The target is a periplasmic protein from Burkholderiaceae, or possibly one domain of it.

Target sequence: MDCTPIEYRGCELSVIVRHLSGEFVATLLIERPGGVRRAIGPFRAFPTAQAAASYAIEYGKAELDGHLAVRGPRVALSS

Starting binder sequence: SFPGLKPKGPVTFIMEHEGNNYLISVEPFEDPMEPEKELYLLRILQLPGADGKYPGPPLEVHFRVPQSEKLTEDVLKQYIRKQEEIRRIADQ

The two are predicted to dock like this:
Amino acid sequence: MDCTPIEYRGCELSVIVRHLSGEFVATLLIERPGGVRRAIGPFRAFPTAQAAASYAIEYGKAELDGHLAVRGPRVALSS
Amino acid sequence: SFPGLKPKGPVTFIMEHEGNNYLISVEPFEDPMEPEKELYLLRILQLPGADGKYPGPPLEVHFRVPQSEKLTEDVLKQYIRKQEEIRRIADQ
């Protein structure tokens, strides 16, 4: 089950929702024009497709807002 | 060598599966939306085949994997199959 794509911070966000054993699991798709597509998920299961999709979309917004910073050997930034 | 990956930092390598090559990256991951979980970020990208062609538009898939799961070769192959399924669905 797919949801209508939305635009956020220049990226197109869409969701693939699968119904498994009475629960719903979403995978987020992120595409920046001219860039490589990314998929993130599957996320945890929810009782409804709407809850699964909402969780995935909010995860994508948080990632694009910079709240999901990559952890690696990068030098610490001053804010 | 597949005792099961448990990296403390980023590890990247190529793995062959059913005639295709996959670029695989594994690293410890802190998800701010689920901060209590100990996770790996597992990224899988199918590389072009011997003919220089992708089977469709490239898609990098990011899995969030519990650190309690041993990332053996068999487990990684299961994630490769999941990557292939997600890519096929995304291409429709």

Every structure and binding outcome here comes from prediction, not from measurement.

## Step 1: Ala90

True or false: with tyrosine in place of Ala90, the binder is predicted to bind less well than the starting design, which serves as the baseline.

Result: True, it is predicted to bind less well. Ala90, in the binder's helix, rests against target Leu29. Tyrosine keeps that contact, reaches target Arg37 and hydrogen-bonds to target Glu31. Elsewhere, binder Pro57 settles against Arg37, but binder Asp31 and Leu59 leave target Tyr59 and Arg38, respectively. Making room for the ring may disturb the wider fit. Alanine stays.

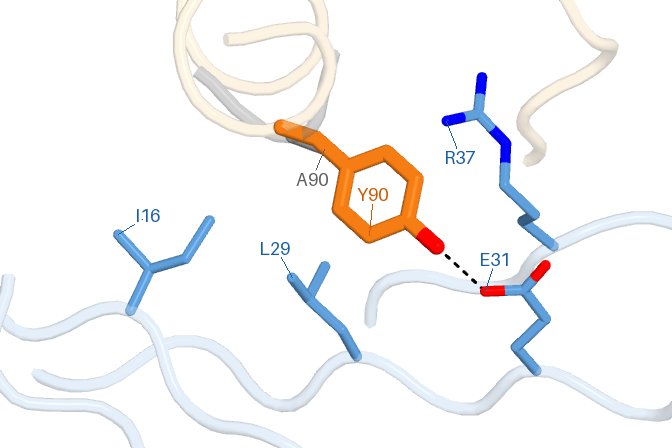
Tyrosine (orange) in place of binder Ala90 (gray), with target Ile16, Leu29, Glu31 and Arg37 in blue. The close-ups each come from a single predicted structure, whose polar contacts are dashed; the discussion ignores those that don't recur across predictions.

## Step 2: Arg64

Does tyrosine in place of Arg64 strengthen the binder's predicted hold on the target?

Result: No, predicted binding gets much weaker. Arg64, on the binder's fourth strand, lies against target Phe43. The tyrosine variant cannot be placed reliably on the target, so there are no new contacts to explain the loss. Arginine stays.

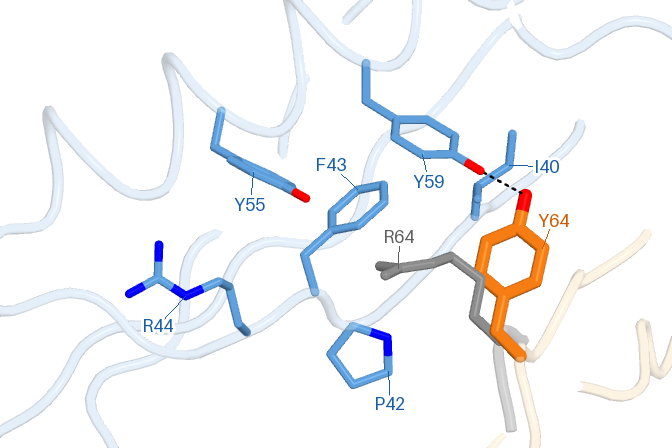
Tyrosine in place of binder Arg64, with target Pro42, Phe43, Tyr55 and Tyr59.

## Step 3: Val61

Does leucine in place of binder Val61 make the modelled association less stable?

Result: Yes, the modelled association becomes less stable. Val61 sits in the fourth strand against target Ala39. Leucine yields no trustworthy arrangement of the complex, so it is only a guess that the site lacks room for a larger side chain. The swap is dropped.

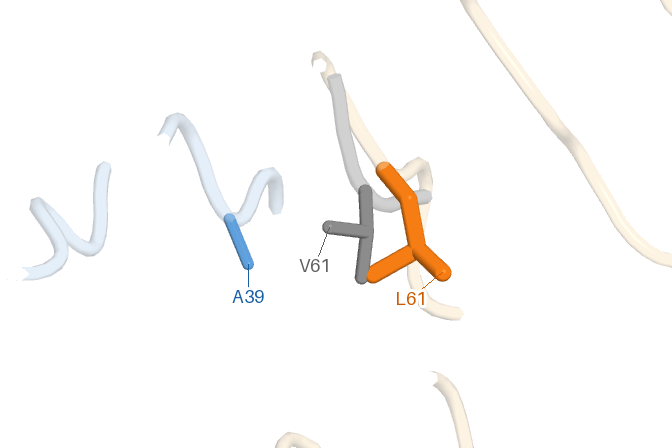
Leucine in place of binder Val61, with target Ala39.

## Step 4: Arg87

Could you say whether methionine in place of binder Arg87 is a favourable change for predicted binding?

Result: It is predicted to be neutral. Both side chains at this helix position only graze target Arg37, which may be why removing the positive charge matters so little. The binder shifts on the target, and its Asp31 stops resting on target Tyr59. The baseline is unchanged.

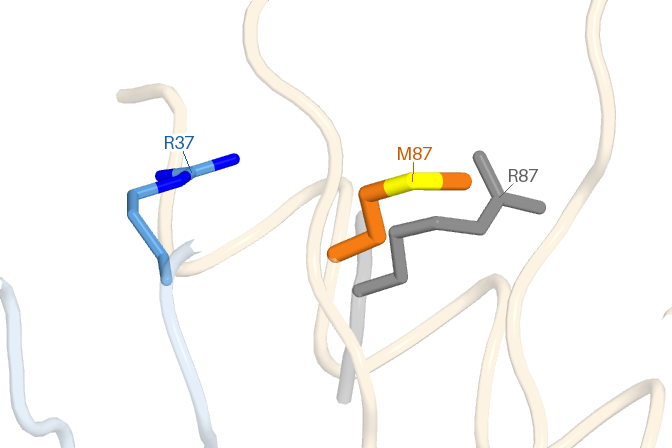
Methionine in place of binder Arg87, with target Arg37.

## Step 5: Val61

Does the variant with serine in place of binder Val61 show enhanced predicted affinity over the baseline?

Result: No, predicted affinity is comparable. Valine presses against target Ala39, whereas the smaller, polar serine hardly reaches it. That hydrophobic contact therefore seems dispensable, and the leucine result suggests that staying small matters more. The baseline keeps valine.

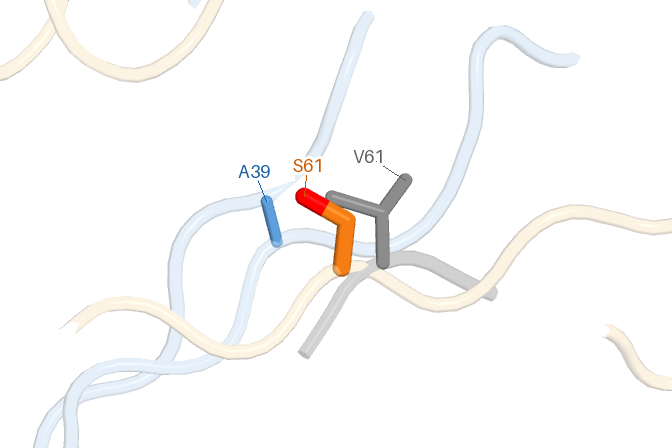
Serine in place of binder Val61, with target Ala39.

## Step 6: Ile89

Does leucine in place of binder Ile89 favour or disfavour predicted binding?

Result: It favours predicted binding. Both residues reach from the helix to target Ile16 and Arg18, so a change of partners cannot explain the gain. Leucine branches farther from the backbone and generally suits a helix better, which may help it sit on this patch. The Leu89 design becomes the baseline.

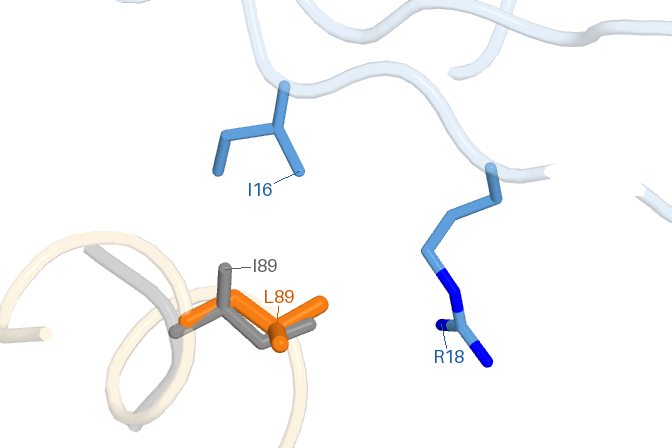
Leucine in place of binder Ile89, with target Ile16 and Arg18.

## Step 7: Leu89

True or false: with aspartate in place of Leu89, the binder is no longer expected to bind as well as the baseline.

Result: False; it is expected to bind about as well. Aspartate still touches target Ile16 and replaces leucine's packing against target Arg18 with a salt bridge. The charge pair plausibly makes up for the lost hydrophobic surface. Leu89 is carried forward.

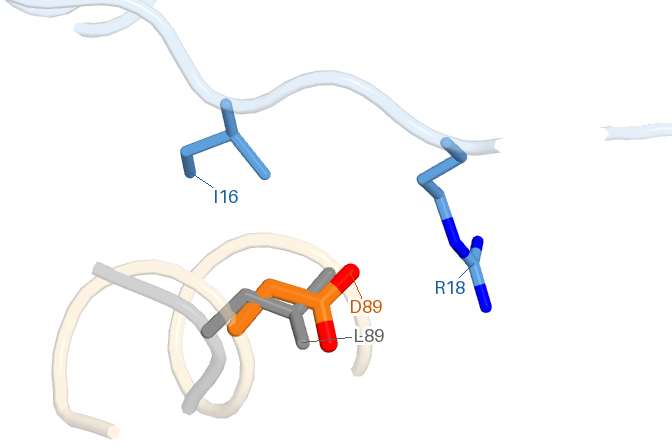
Aspartate in place of binder Leu89, with target Ile16 and Arg18.

## Step 8: Pro57

Does glutamate in place of Pro57 strengthen the binder's modelled grip on the target?

Result: No, modelled binding stays roughly where it was. Pro57, in a binder loop, makes a backbone hydrogen bond to target Arg37. Glutamate preserves that bond and adds packing and a salt bridge with the same arginine. It also brings its negative charge near target Glu31, so attraction and repulsion may cancel. Proline stays.

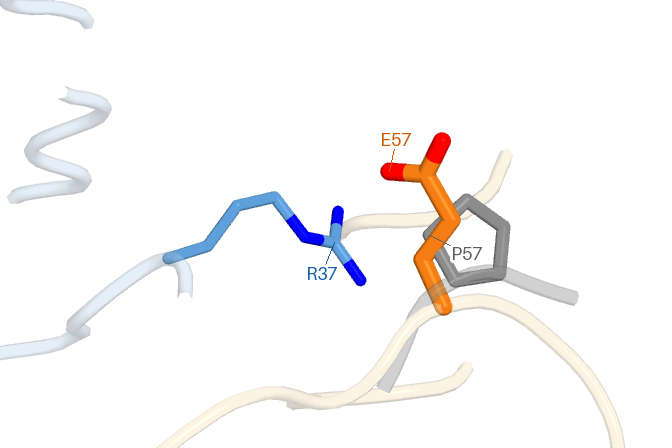
Glutamate in place of binder Pro57, with target Arg37.

## Step 9: His62

Does aspartate in place of binder His62 make the predicted complex less stable?

Result: Yes, it is predicted to be far less stable. His62, in the fourth strand, forms backbone hydrogen bonds with target Ala39 and Gly41 and leans on target Ile40. Aspartate keeps all of this and adds a salt bridge to target Arg38.

The cost may lie in the surrounding changes. Binder Pro58 loses its backbone hydrogen bond to target Arg37, and binder Leu59 leaves target Ala39. Contacts appear at target Ala69 and Arg71, but binder Arg43 comes close to the similarly charged target Arg38. Histidine stays.

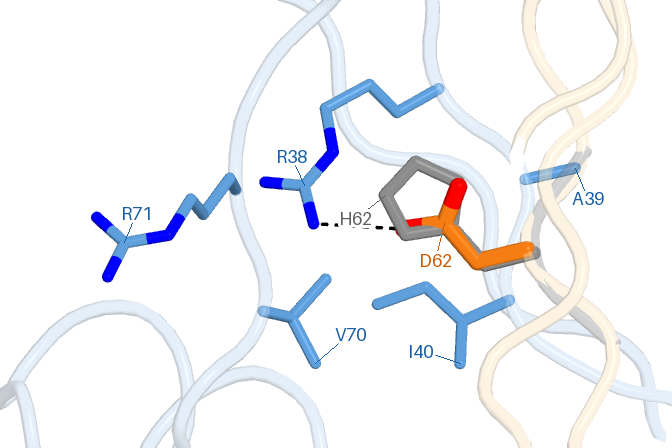
Aspartate in place of binder His62, with the old binder laid onto the new pose and target Arg38, Ala39, Ile40 and Arg71 shown.

## Step 10: Ala90

Is tryptophan in place of binder Ala90 a favourable change for computed binding?

Result: No, it is computed to be unfavourable. Alanine touches only target Leu29, while tryptophan also spreads over target Ile30, Arg37 and Arg38. The binder shifts, rearranging its backbone bonds to Arg37, and its Asp31 loses both packing and a hydrogen bond with target Tyr59. As with tyrosine, a large ring seems to gain local contact at the expense of the fit elsewhere. The swap is dropped.

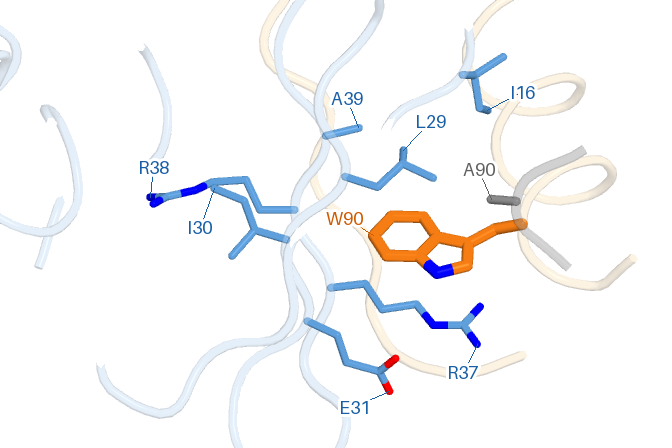
Tryptophan in place of binder Ala90, with target Leu29, Ile30, Arg37 and Arg38.

## Step 11: His62

Does arginine in place of binder His62 give higher predicted affinity than the baseline?

Result: No, predicted affinity is greatly diminished. Arginine retains the backbone bonds and the contact with target Ile40, and forms a salt bridge with target Glu63. However, it also lies against the positively charged target Arg38. As with aspartate, binder Pro58 and Leu59 lose their links to target Arg37 and Ala39, suggesting that either charge here unsettles the neighbouring strand contacts. His62 remains.

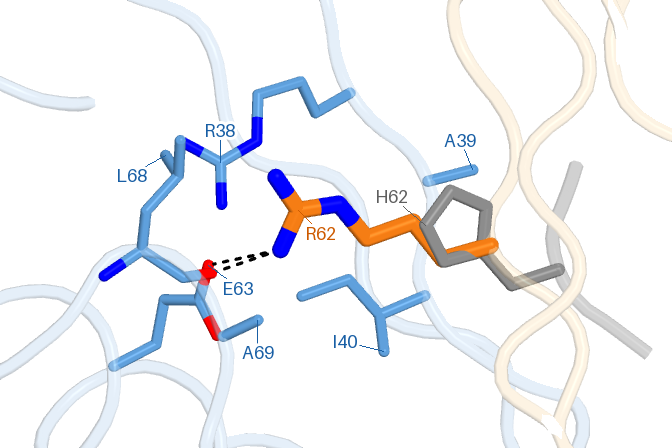
Arginine in place of binder His62, with target Arg38, Ala39, Ile40 and Glu63.

## Step 12: Ala90

Does valine in place of binder Ala90 favour or disfavour modelled binding?

Result: It disfavours modelled binding. Valine keeps target Leu29 and adds target Ile16, but binder Leu89 loses its own contact with Ile16. The hydrogen bond from binder Asp31 to target Tyr59 also disappears. Even this modest enlargement appears to crowd the site, and the baseline keeps alanine.

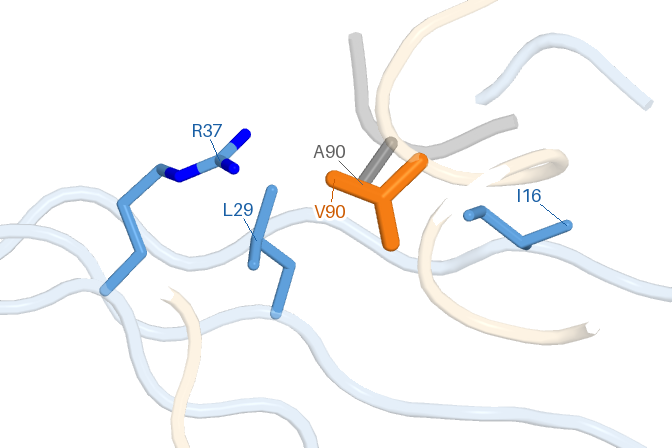
Valine in place of binder Ala90, with target Ile16, Leu29 and Arg37.

## Step 13: Phe63

True or false: with asparagine in place of Phe63, the binder is predicted to bind less well than the baseline.

Result: True, and the predicted loss is large. Phe63, in the fourth strand, rests on target Pro42, whereas asparagine merely brushes target Gly41. New contacts form, including a backbone bond from binder Arg64 to Gly41, but binder Asp31 leaves target Tyr59 and binder Pro58 loses its bond to target Arg37. Aromatic rings stack well on proline, and a small polar amide probably cannot supply that support. Phenylalanine stays.

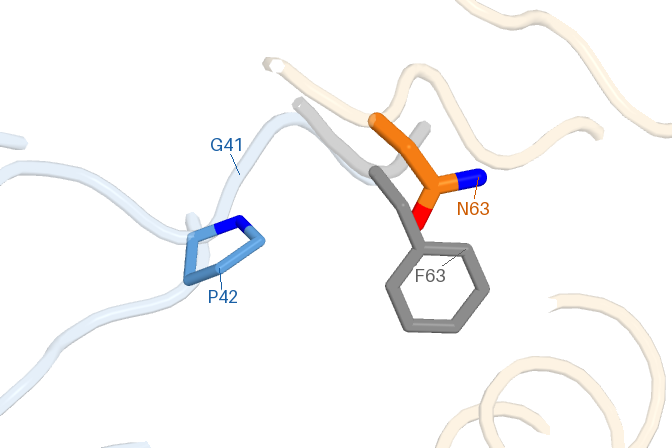
Asparagine in place of binder Phe63, with target Gly41 and Pro42.

## Step 14: Glu60

Does tryptophan in place of Glu60 strengthen the binder's predicted hold on the target?

Result: No, predicted binding gets far weaker. Glu60, in the fourth strand, pairs backbone to backbone with target Arg37 and Ala39. Tryptophan keeps that pairing and lies against target Val36 and Arg38, while binder Pro58 gains contact with Val36 and loses its bond to Arg37. Glutamate's negative charge may suit this arginine-rich strand of the target even without a direct salt bridge. The swap is dropped.

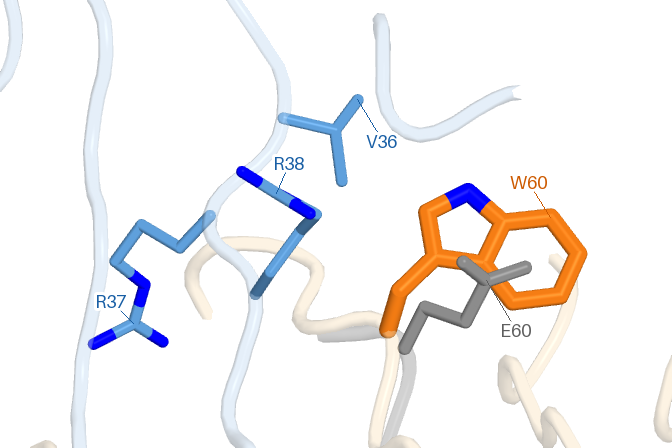
Tryptophan in place of binder Glu60, with target Val36, Arg37 and Arg38.

## Step 15: Glu60

Does phenylalanine in place of binder Glu60 make the computed association less stable?

Result: Yes, computed stability falls sharply. The backbone bonds to target Arg37 and Ala39 persist and no other contact changes, so the contacts do not explain the drop. Both aromatic swaps remove a negative charge and add bulk, and either effect could be responsible. Glu60 remains.

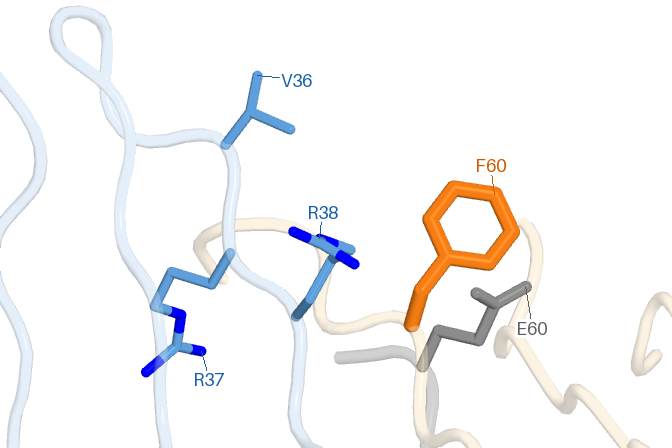
Phenylalanine in place of binder Glu60, with target Val36, Arg37 and Arg38.

## Step 16: Leu59

Could you say whether phenylalanine in place of binder Leu59 is favourable for predicted binding?

Result: It is predicted to be strongly unfavourable. Leu59, in the fourth strand, fits along target Arg37, Arg38 and Ala39. Phenylalanine gives up Arg38 and reaches target Leu29. Binder Pro58 now touches target Val36, but both it and binder Pro57 lose their backbone hydrogen bonds to Arg37. The ring may push this loop out of bonding position. Leucine stays.

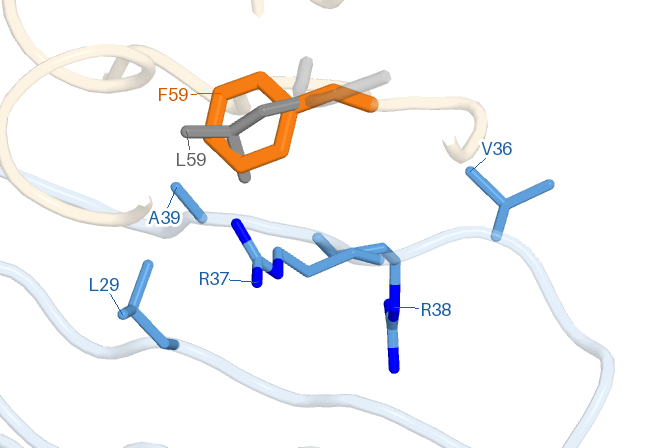
Phenylalanine in place of binder Leu59, with target Leu29, Val36, Arg37, Arg38 and Ala39.

## Step 17: Val61

Does the variant with isoleucine in place of binder Val61 show enhanced modelled affinity over the baseline?

Result: No, modelled affinity is much diminished. Isoleucine touches target Ala39 as valine does, but binder Leu59 loses that residue and binder Pro58 loses its bond to target Arg37. With serine tolerated and both leucine and isoleucine penalised, a size limit is the likeliest reading. The baseline keeps valine.

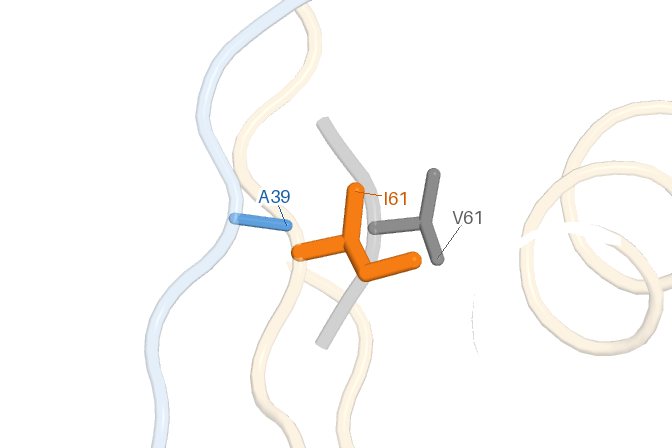
Isoleucine in place of binder Val61, with target Ala39.

## Step 18: Met33

Does glutamine in place of binder Met33 favour or disfavour predicted binding?

Result: It disfavours predicted binding. Met33 extends from a binder loop onto Tyr55 and Tyr59 of the target's helix. Glutamine, similar in length but polar, only skims these rings and target Leu68. Binder Asp31 loses its hydrogen bond to Tyr59, although binder Glu27 gains a salt bridge with target Arg71. The aromatic patch seems to prefer a hydrophobic partner. The swap is dropped.

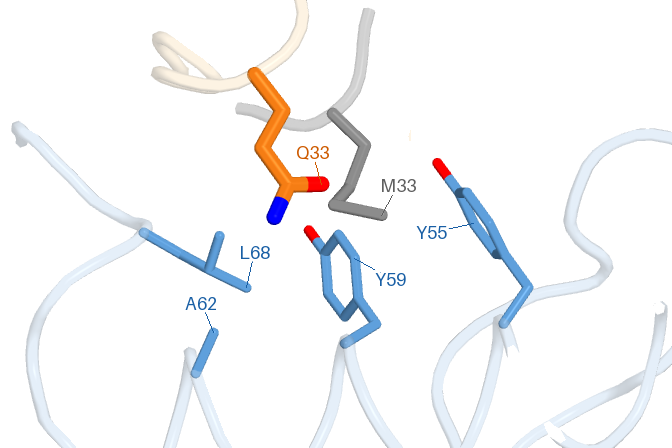
Glutamine in place of binder Met33, with target Tyr55, Tyr59, Ala62 and Leu68.

## Step 19: Met33

True or false: with phenylalanine in place of Met33, the binder is no longer expected to bind as well as the baseline.

Result: False; it is expected to bind better. Phenylalanine keeps methionine's contacts with target Tyr55 and Tyr59 and extends to target Glu58, Ala62 and Leu68, with nothing lost elsewhere. Its broad, nonpolar ring probably covers the patch more fully. The Phe33 design becomes the baseline.

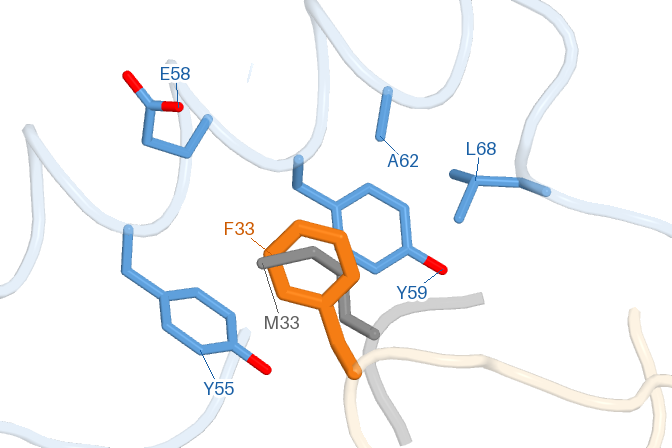
Phenylalanine in place of binder Met33, with target Tyr55, Glu58, Tyr59, Ala62 and Leu68.

## What this target wants

The best design carries leucine in place of Ile89 and phenylalanine in place of Met33. It is predicted to bind far better than the starting design, and its interface is modelled with confidence.

Final binder sequence: SFPGLKPKGPVTFIMEHEGNNYLISVEPFEDPFEPEKELYLLRILQLPGADGKYPGPPLEVHFRVPQSEKLTEDVLKQYIRKQEEIRRLADQ

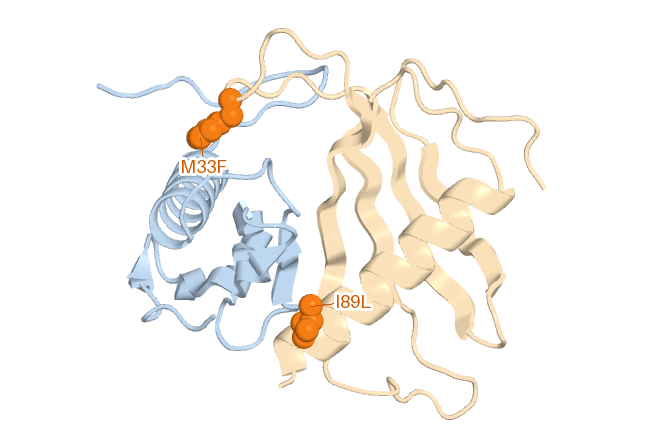
The whole final complex, with the target pale blue, the binder pale orange and the changed binder side chains Phe33 and Leu89 as orange spheres.

The predictions favour a binder strand that pairs with the backbone of target Arg37, Ala39 and Gly41 through binder positions 60 and 62, supported by backbone bonds from binder Pro57 and Pro58. Along that strand they favour leucine at 59, glutamate at 60, nothing larger than valine at 61, histidine at 62, phenylalanine at 63 against target Pro42, and arginine at 64 against target Phe43.

The predicted gains lie outside the strand. Binder position 33 does best with a hydrophobic ring on the patch around target Tyr55 and Tyr59. In the binder's helix, position 89 suits leucine or aspartate against target Ile16 and Arg18, while position 90 does best as a small alanine against target Leu29.

The predictions argue against extra bulk at binder positions 59, 61 and 90, aromatic rings at 60 and 64, either charge at 62, and polar amides at 33 and 63. They also caution against judging a swap by its own new contacts, since an added salt bridge or wider packing often comes with losses elsewhere in the interface.